The target is a protein of the DUF6876 family from Burkholderiaceae, and the sequence studied here may represent just one of its domains. Its binding site spans several strands, their neighbouring loops and a short stretch of helix, mixing hydrophobic side chains with charged, mostly acidic ones.

Target sequence: MQDKDTILRDLPNFTGTTHWYRIYPKVLLTDGTKYLADAADAYWLMDAVASHIMGREKVDSFAVVKLDVVGSAAVLTLDDGNGNVFASQDIPFTTFPLDEILVYCEWDGQRWTILLPSEH

The binder is a nanobody of 125 residues, numbered sequentially along the chain and not by an antibody scheme.

Starting sequence: QVQLQESGGGLVQAGGSLRLSCAASGRISIITSMGWFRQAPGKEREFVATIKLSRGITYYTDSVKGRFTISRDNAKNTVYLQMNSLKPDDTAVYYCAASDDFFGILIDPSDANYWGQGTQVTVSS

The two are predicted to dock like this:
């Protein structure tokens, strides 16, 4: 796990993606979210997001994901981009190194991609 | 898309108070900060106050510290600028701005992704 300052320094540098990394048949990561998963030991976060987003393509093609960490606990929420939360998950314990993170999910007609806002 | 609508501008005597409001609509969940800028005649648009929406952390330009307060109503996606002890030098068009940049601080006009139309504040002596 990289420290918080290293991750916060590196994340803004992901302004687009050249590779896509499959974590489930219909769920991909970008260069930025692959880095986040590796650097923060956060594949569990990508798995949680994937579990909430699979099947959602029948309703919408976009989601905003927010993780908010207070002490050692966190809350994960997914909403449709318009403030309508459709999934929420309490995480009783995490070592996630950041106080918060925001990522997007986009459906392209075949697959969901989990991406940083800076890559959008 | 995000739309911003300001209200609350007007004419006030020096030493008076005004409260500006800015309501966000549309794809509001992508907004990470909202703030206020102002532009006086013949001057460049300048930073006044900003708030990061997730944790409520606020920033102010030096000339308004202690006089202006930025706040928000989480239920309505509205931010407010309470302006007390107004001075003639505060006369300007006030613009609401929003950013979708998770990492930045909305303190320069180039940081804003979305702008309102502006509301006139005039402080008479």
């Amino acid at each position: 796990m990289q420290d918080k300052d290293t991750i916060l320094r590196d994340l803004p540098n992901f302004t687009g993606t050249t590779h896509w990394y499959r974590i489930y048949p219909k769920v991909l990561l970008t260069d930025g979210t692959k880095y986040l998963a590796d650097a923060a030991d956060a594949y569990w976060l990508m798995d949680a997001v994937a579990s909430h987003i699979m099947g959602r393509e029948k309703v919408d093609s976009f989601a905003v994901v927010k993780l908010d960490v207070v002490g050692s606990a966190a809350v994960l929420t997914l909403d449709d981009g318009n403030g309508n939360v459709f999934a929420s998950q309490d995480i009783p314990f995490t070592t996630f190194p950041l106080d918060e993170i925001l990522v997007y999910c986009e459906w392209d007609g075949q697959r969901w991609t989990i991406l940083l806002p800076s890559e959008h | 898309q995000v739309q911003l609508q300001e209200s609350g501008g007007g004419l006030v005597q020096a030493g008076g108070s005004l409260r500006l409001s800015c309501a966000a609509s549309g794809r509001i969940s992508i907004i990470t900060s909202m703030g206020w800028f102002r532009q006086a005649p013949g001057k460049e648009r300048e930073f006044v106050a900003t708030i990061k929406l997730s944790r409520g952390i606020t920033y102010y330009t030096d000339s308004v510290k202690g006089r202006f307060t930025i706040s928000r109503d989480n239920a309505k996606n509205t931010v407010y600028l309470q302006m007390n002890s107004l001075k003639p030098d505060d006369t300007a068009v006030y613009y609401c701005a929003a950013s979708d940049d998770f990492f930045g601080i909305l303190i320069d006009p180039s940081d804003a992704n979305y702008w309102g139309q502006g509301t006139q504040v005039t402080v008479s002596s």

All structures and binding outcomes described here are computed predictions, and none comes from an experiment.

In the starting model, the binder's CDR1 lies against the target's Phe62 and its loop from Gly81 to Gly83. CDR2 meets the target's Asp68 and Glu100, while CDR3 presents two phenylalanines, Phe102 and Phe103. Each mutant is compared with the parent sequence, meaning the best design up to that point.

The first mutant combines I28H, R55D and F103Y, and predicted affinity falls sharply. No reliable bound arrangement emerges. In the parent, Ile28 rests on the target's Asn82, Arg55 forms a salt bridge with its Asp68, and Phe103 lies against its Leu11 and Pro12. Aspartate at 55 would face a like charge, a plausible liability, though the three replacements cannot be separated.

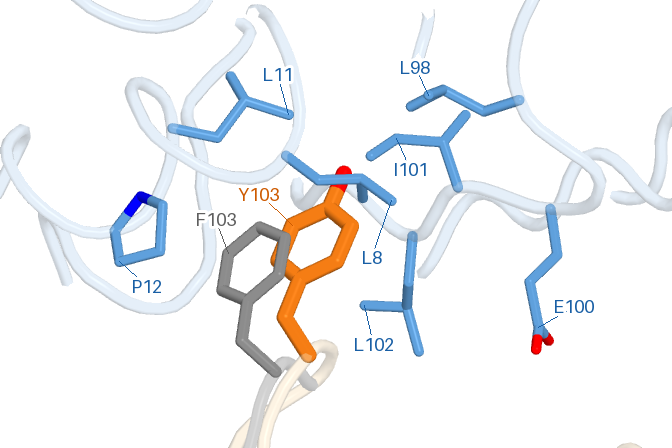
F103Y, overlaid on the parent's pose near target Leu8, Leu11 and Pro12, with the old side chain gray, the new one orange and target residues blue. Here and below, any dashes link polar atoms that lie close in one sampled model; a bond that most other predictions lack is treated as absent in the text.

With G26Y and D100L, predicted affinity rises, and this mutant becomes the parent sequence. Tyr26 in CDR1 only grazes the target's Asn82, although the neighbouring Arg27 gains a backbone hydrogen bond to that residue. In CDR3, Leu100 loses the aspartate's faint contact with the target's Tyr104 and Pro117. Removing a negative charge near an acidic site may help, but neither replacement is tested alone.

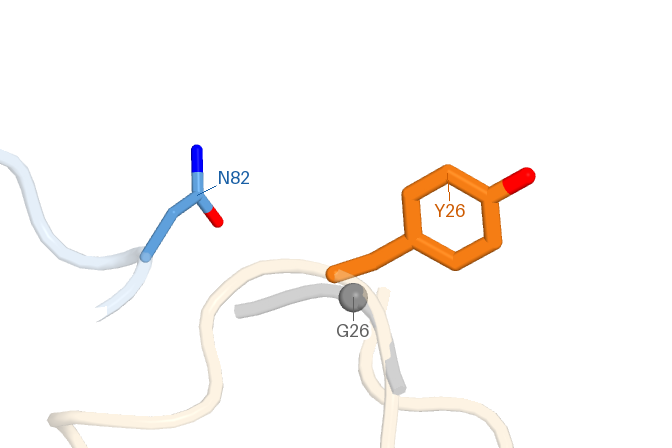
G26Y beside the target's Asn82.

The single replacement I30L also raises predicted affinity and is kept. Isoleucine at this CDR1 position touches the target's Phe62 and Tyr104, and leucine additionally reaches Val64 and Gly81. The adjacent Ser29 gives up its contact with Val64 and trades a hydrogen bond to the Gly83 backbone for one to Gly81. Leucine's wider reach may account for the gain.

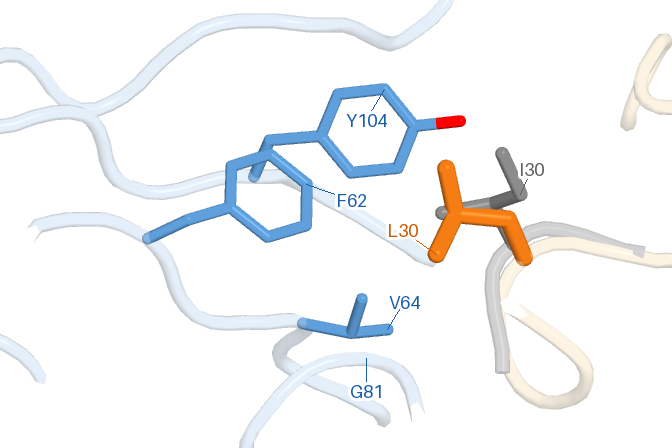
I30L among the target's Phe62, Val64, Gly81 and Tyr104.

Y26G, T32V and I107K together bring a rise in predicted affinity, and all three pass into the parent sequence. The restored Gly26 and the new Val32 merely brush the target, and residue 107 has no lasting contact in either form. Ser29 returns to its earlier contacts, while Arg27 loses its bond to the target's Asn82. These small shifts do not explain the gain, but they suggest that Tyr26 is dispensable.

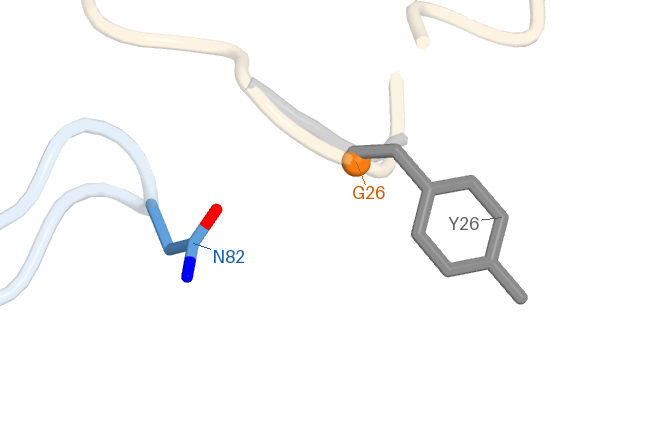
Y26G next to the target's Asn82.

Predicted affinity drops steeply for I28L with F102I, and the model finds no dependable pose. The parent's Ile28 fits against the target's Asn82 and Gly83, and its Phe102 covers the target's Glu100, Ile101 and Leu102. Both replacements remain hydrophobic, so shape or size probably matters at one position or both.

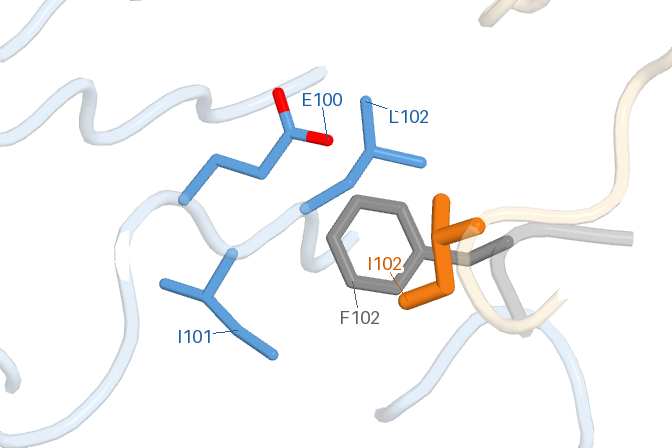
F102I by the target's Glu100, Ile101 and Leu102.

K52R leaves predicted affinity essentially unchanged and is not retained. Lysine at this CDR2 position makes no persistent contact, whereas arginine forms a salt bridge with the target's Glu100. The cost of ordering and desolvating the charged groups may cancel the benefit of pairing them.

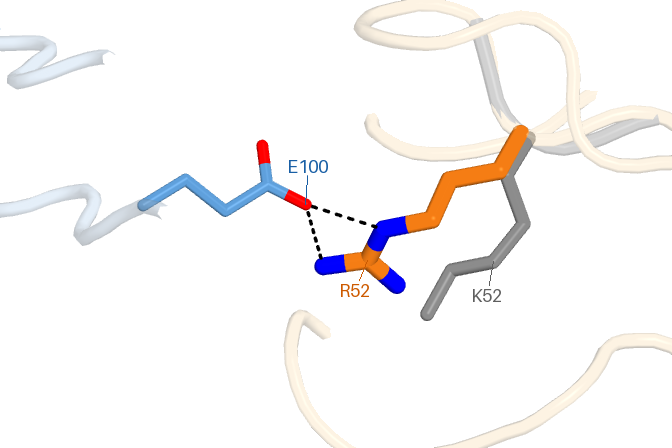
K52R and the target's Glu100.

For F102R alone, the fall in predicted affinity is large. The phenylalanine's contacts with the target's Glu100, Ile101 and Leu102 give way to an uncertain pose. Although a glutamate is close by, this patch appears to need the broad nonpolar face of a ring more than a complementary charge.

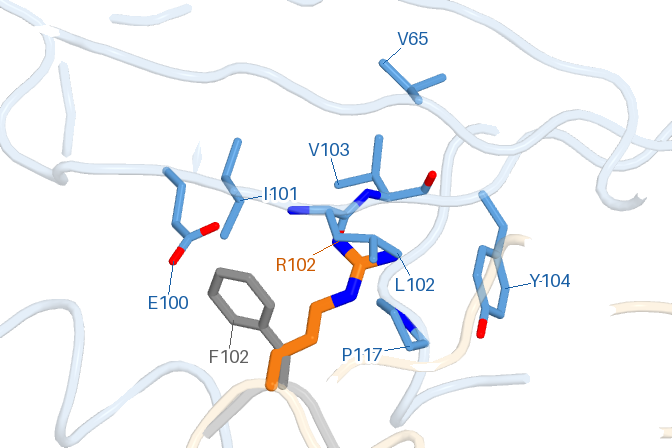
F102R superimposed on the parent's pose, near the target's Glu100, Ile101, Leu102 and Tyr104.

Pairing S29R with F102V lowers predicted affinity greatly, leaving no convincing complex. The parent's Ser29 sits against the target's Val64 and hydrogen-bonds to Asp79 and to the backbone at Gly81 and Gly83. Arginine is probably too bulky for this niche, but valine also removes the ring at 102, and either change could be responsible.

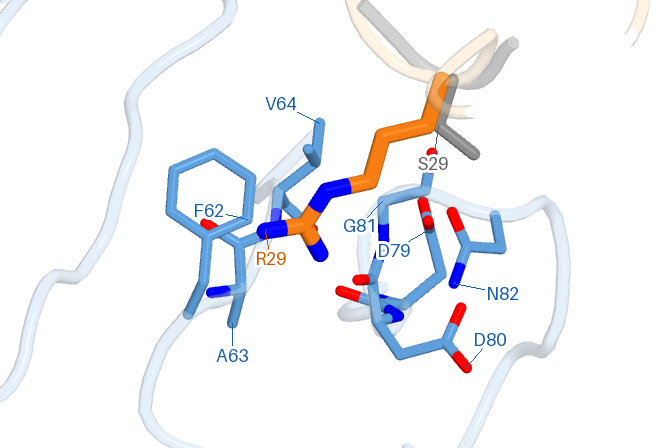
S29R placed on the parent's pose, among the target's Val64, Asp79 and Gly81.

When R55N is made on its own, predicted affinity falls. Arg55 in CDR2 pairs with the target's Asp68 and hydrogen-bonds to the backbone of Val69 and Asp99. The shorter, neutral asparagine loses all of this and only skims Glu100. The binder's Lys52 picks up a salt bridge to that glutamate, apparently too little to compensate.

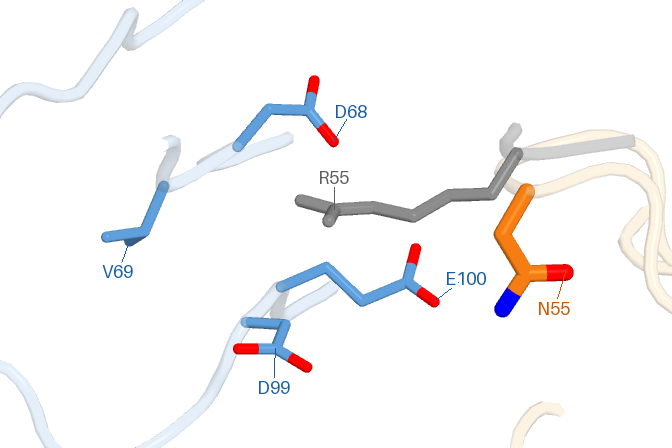
R55N near the target's Asp68, Val69, Asp99 and Glu100.

The mutant carrying R27T, R55Y and F103L suffers a large fall in predicted affinity and cannot be placed with confidence. The parent's Arg27 leans on the target's Phe62, and its Phe103 on Leu8, Leu11 and Pro12, contacts that smaller side chains might weaken. Tyrosine at 55 cannot supply the salt bridge to Asp68, although its share of the loss is unknown.

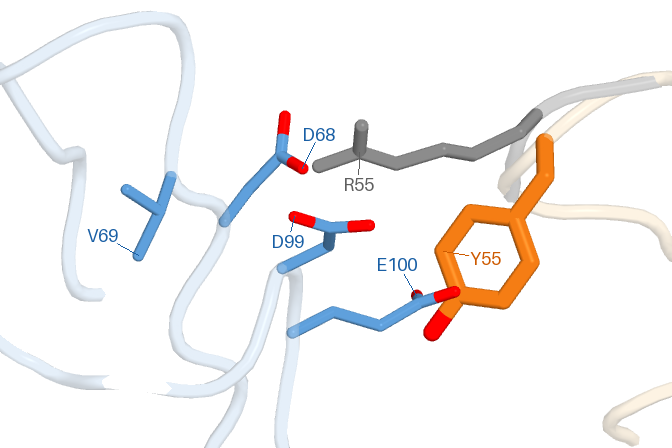
R55Y laid onto the parent's pose, facing the target's Asp68, Val69 and Asp99.

S54T adds just one methyl group in CDR2, yet predicted affinity falls a long way. Threonine keeps the serine's hydrogen bond to the target's Glu100, so the contacts offer no explanation. A branched side chain may strain the loop.

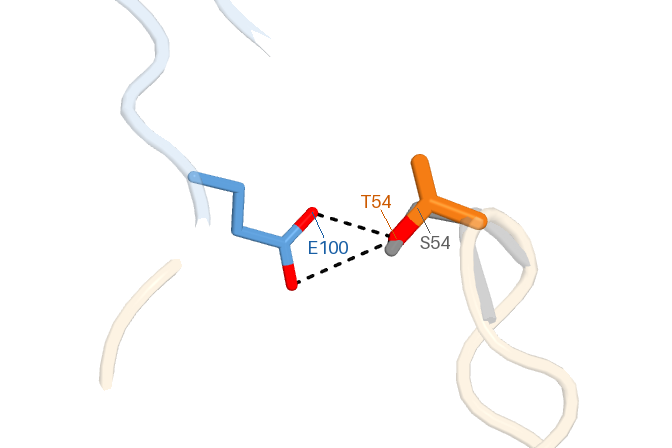
S54T beside the target's Glu100.

Predicted affinity rises with L30T, S33T and K52R, making this mutant the parent sequence. Thr30 still touches the target's Phe62 and Tyr104 but no longer reaches Val64 or Gly81, so leucine's extra contacts are not essential. Residue 33 has no steady contact before or after, and Arg52 again pairs with the target's Glu100. Since K52R alone made little difference, the gain may come from the threonines or from the combination.

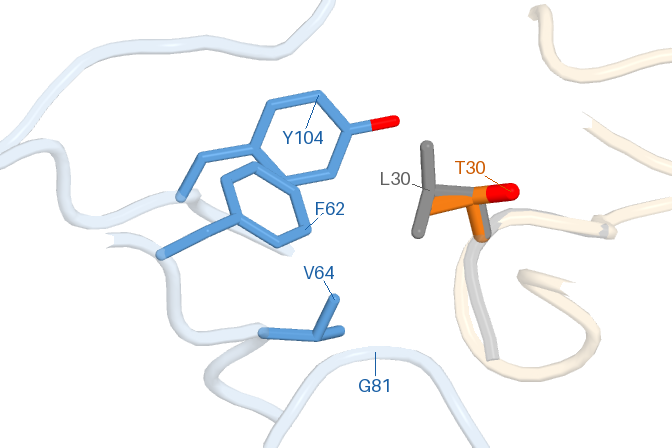
L30T with the target's Phe62, Val64, Gly81 and Tyr104.

A steep fall in predicted affinity follows S54R. The arginine abandons the serine's hydrogen bond to the target's Glu100 and pairs with Asp68, which the binder's Arg55 then loses. It also presses against the target's like-charged Lys66. The new salt bridge thus seems only to displace an existing one while adding repulsion.

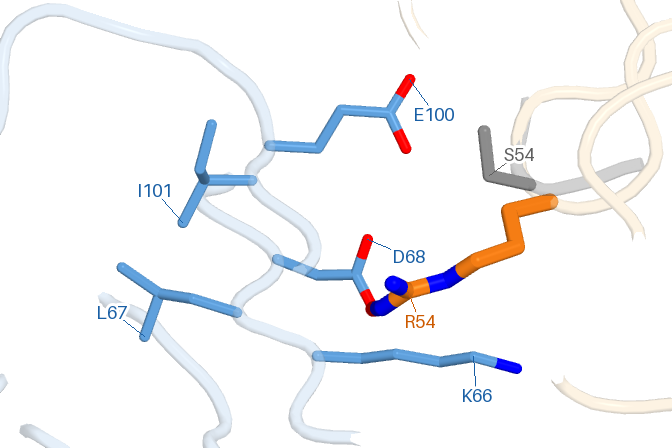
S54R near the target's Lys66, Asp68 and Glu100.

R27A, F102L and F103H together reduce predicted affinity severely, and no trustworthy pose remains. Alanine removes most of the side chain that lay on the target's Phe62, leucine replaces the ring over its Ile101 and Leu102, and histidine brings polarity to the hydrophobic helix surface. Any of these could contribute.

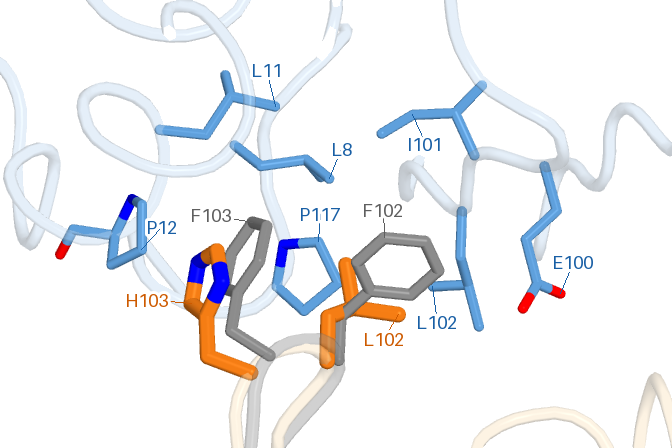
F103H and F102L near the target's Leu8, Leu11, Pro12, Ile101 and Leu102.

With I28T, L100I and F103W, predicted affinity falls. Trp103 preserves the contacts with the target's Leu8, Leu11 and Pro12, and the binder's residue 100 still makes no stable contact. Thr28 keeps its backbone hydrogen bond to Gly81 but loses the packing against Asn82 and Gly83, and Ser29 slips away from Val64. A looser CDR1 fit is a possible cause, though it is not isolated.

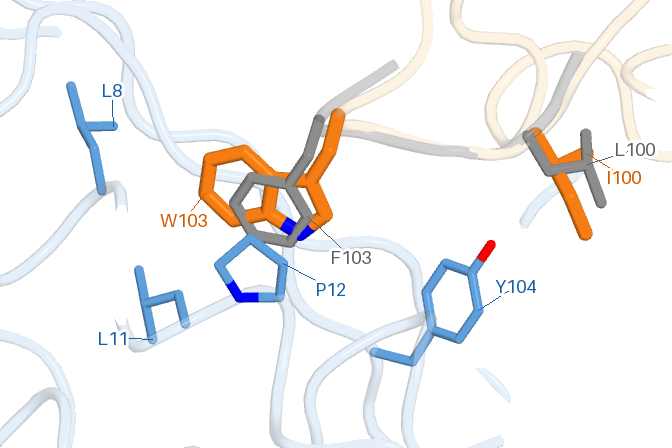
F103W and L100I, with the target's Leu8, Leu11, Pro12 and Tyr104.

The best design overall is the mutant produced by L30T, S33T and K52R. It differs from the start by I30T, T32V, S33T, K52R, D100L and I107K, has a confidently modelled interface, and is predicted to bind far more strongly.

Final sequence: QVQLQESGGGLVQAGGSLRLSCAASGRISTIVTMGWFRQAPGKEREFVATIRLSRGITYYTDSVKGRFTISRDNAKNTVYLQMNSLKPDDTAVYYCAASLDFFGILKDPSDANYWGQGTQVTVSS

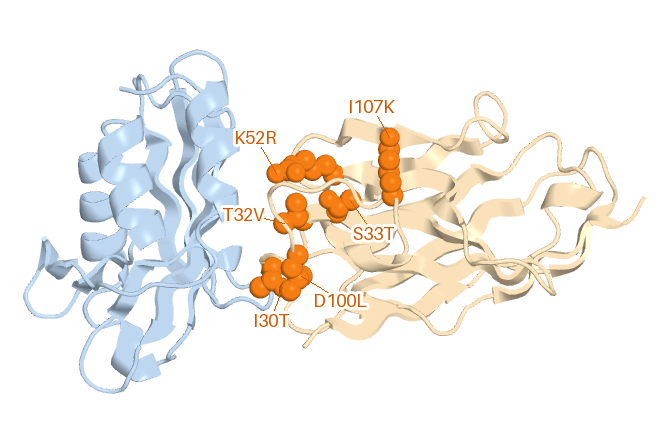
The final complex, with the target pale blue, the binder pale orange and the side chains that differ from the start as orange spheres.

The predictions favor a binder that holds this target through all three loops. In CDR1, they favor Arg27 against the target's Phe62, with Ile28 and a small, hydrogen-bonding Ser29 along its Gly81 loop, although these three are only ever changed in combination. Position 30 accommodates leucine or threonine against the target's Phe62 and Tyr104. In CDR2, Ser54 bonds to the target's Glu100 and Arg55 supplies a long, positive side chain for Asp68, while arginine at 52 is acceptable but of no clear benefit alone. In CDR3, phenylalanines are preferred at 102, over the target's Ile101 and Leu102, and at 103, against its helix, with only 102 tested singly. The changes to avoid are a larger side chain at 54, loss of the arginine at 55 and loss of the ring at 102.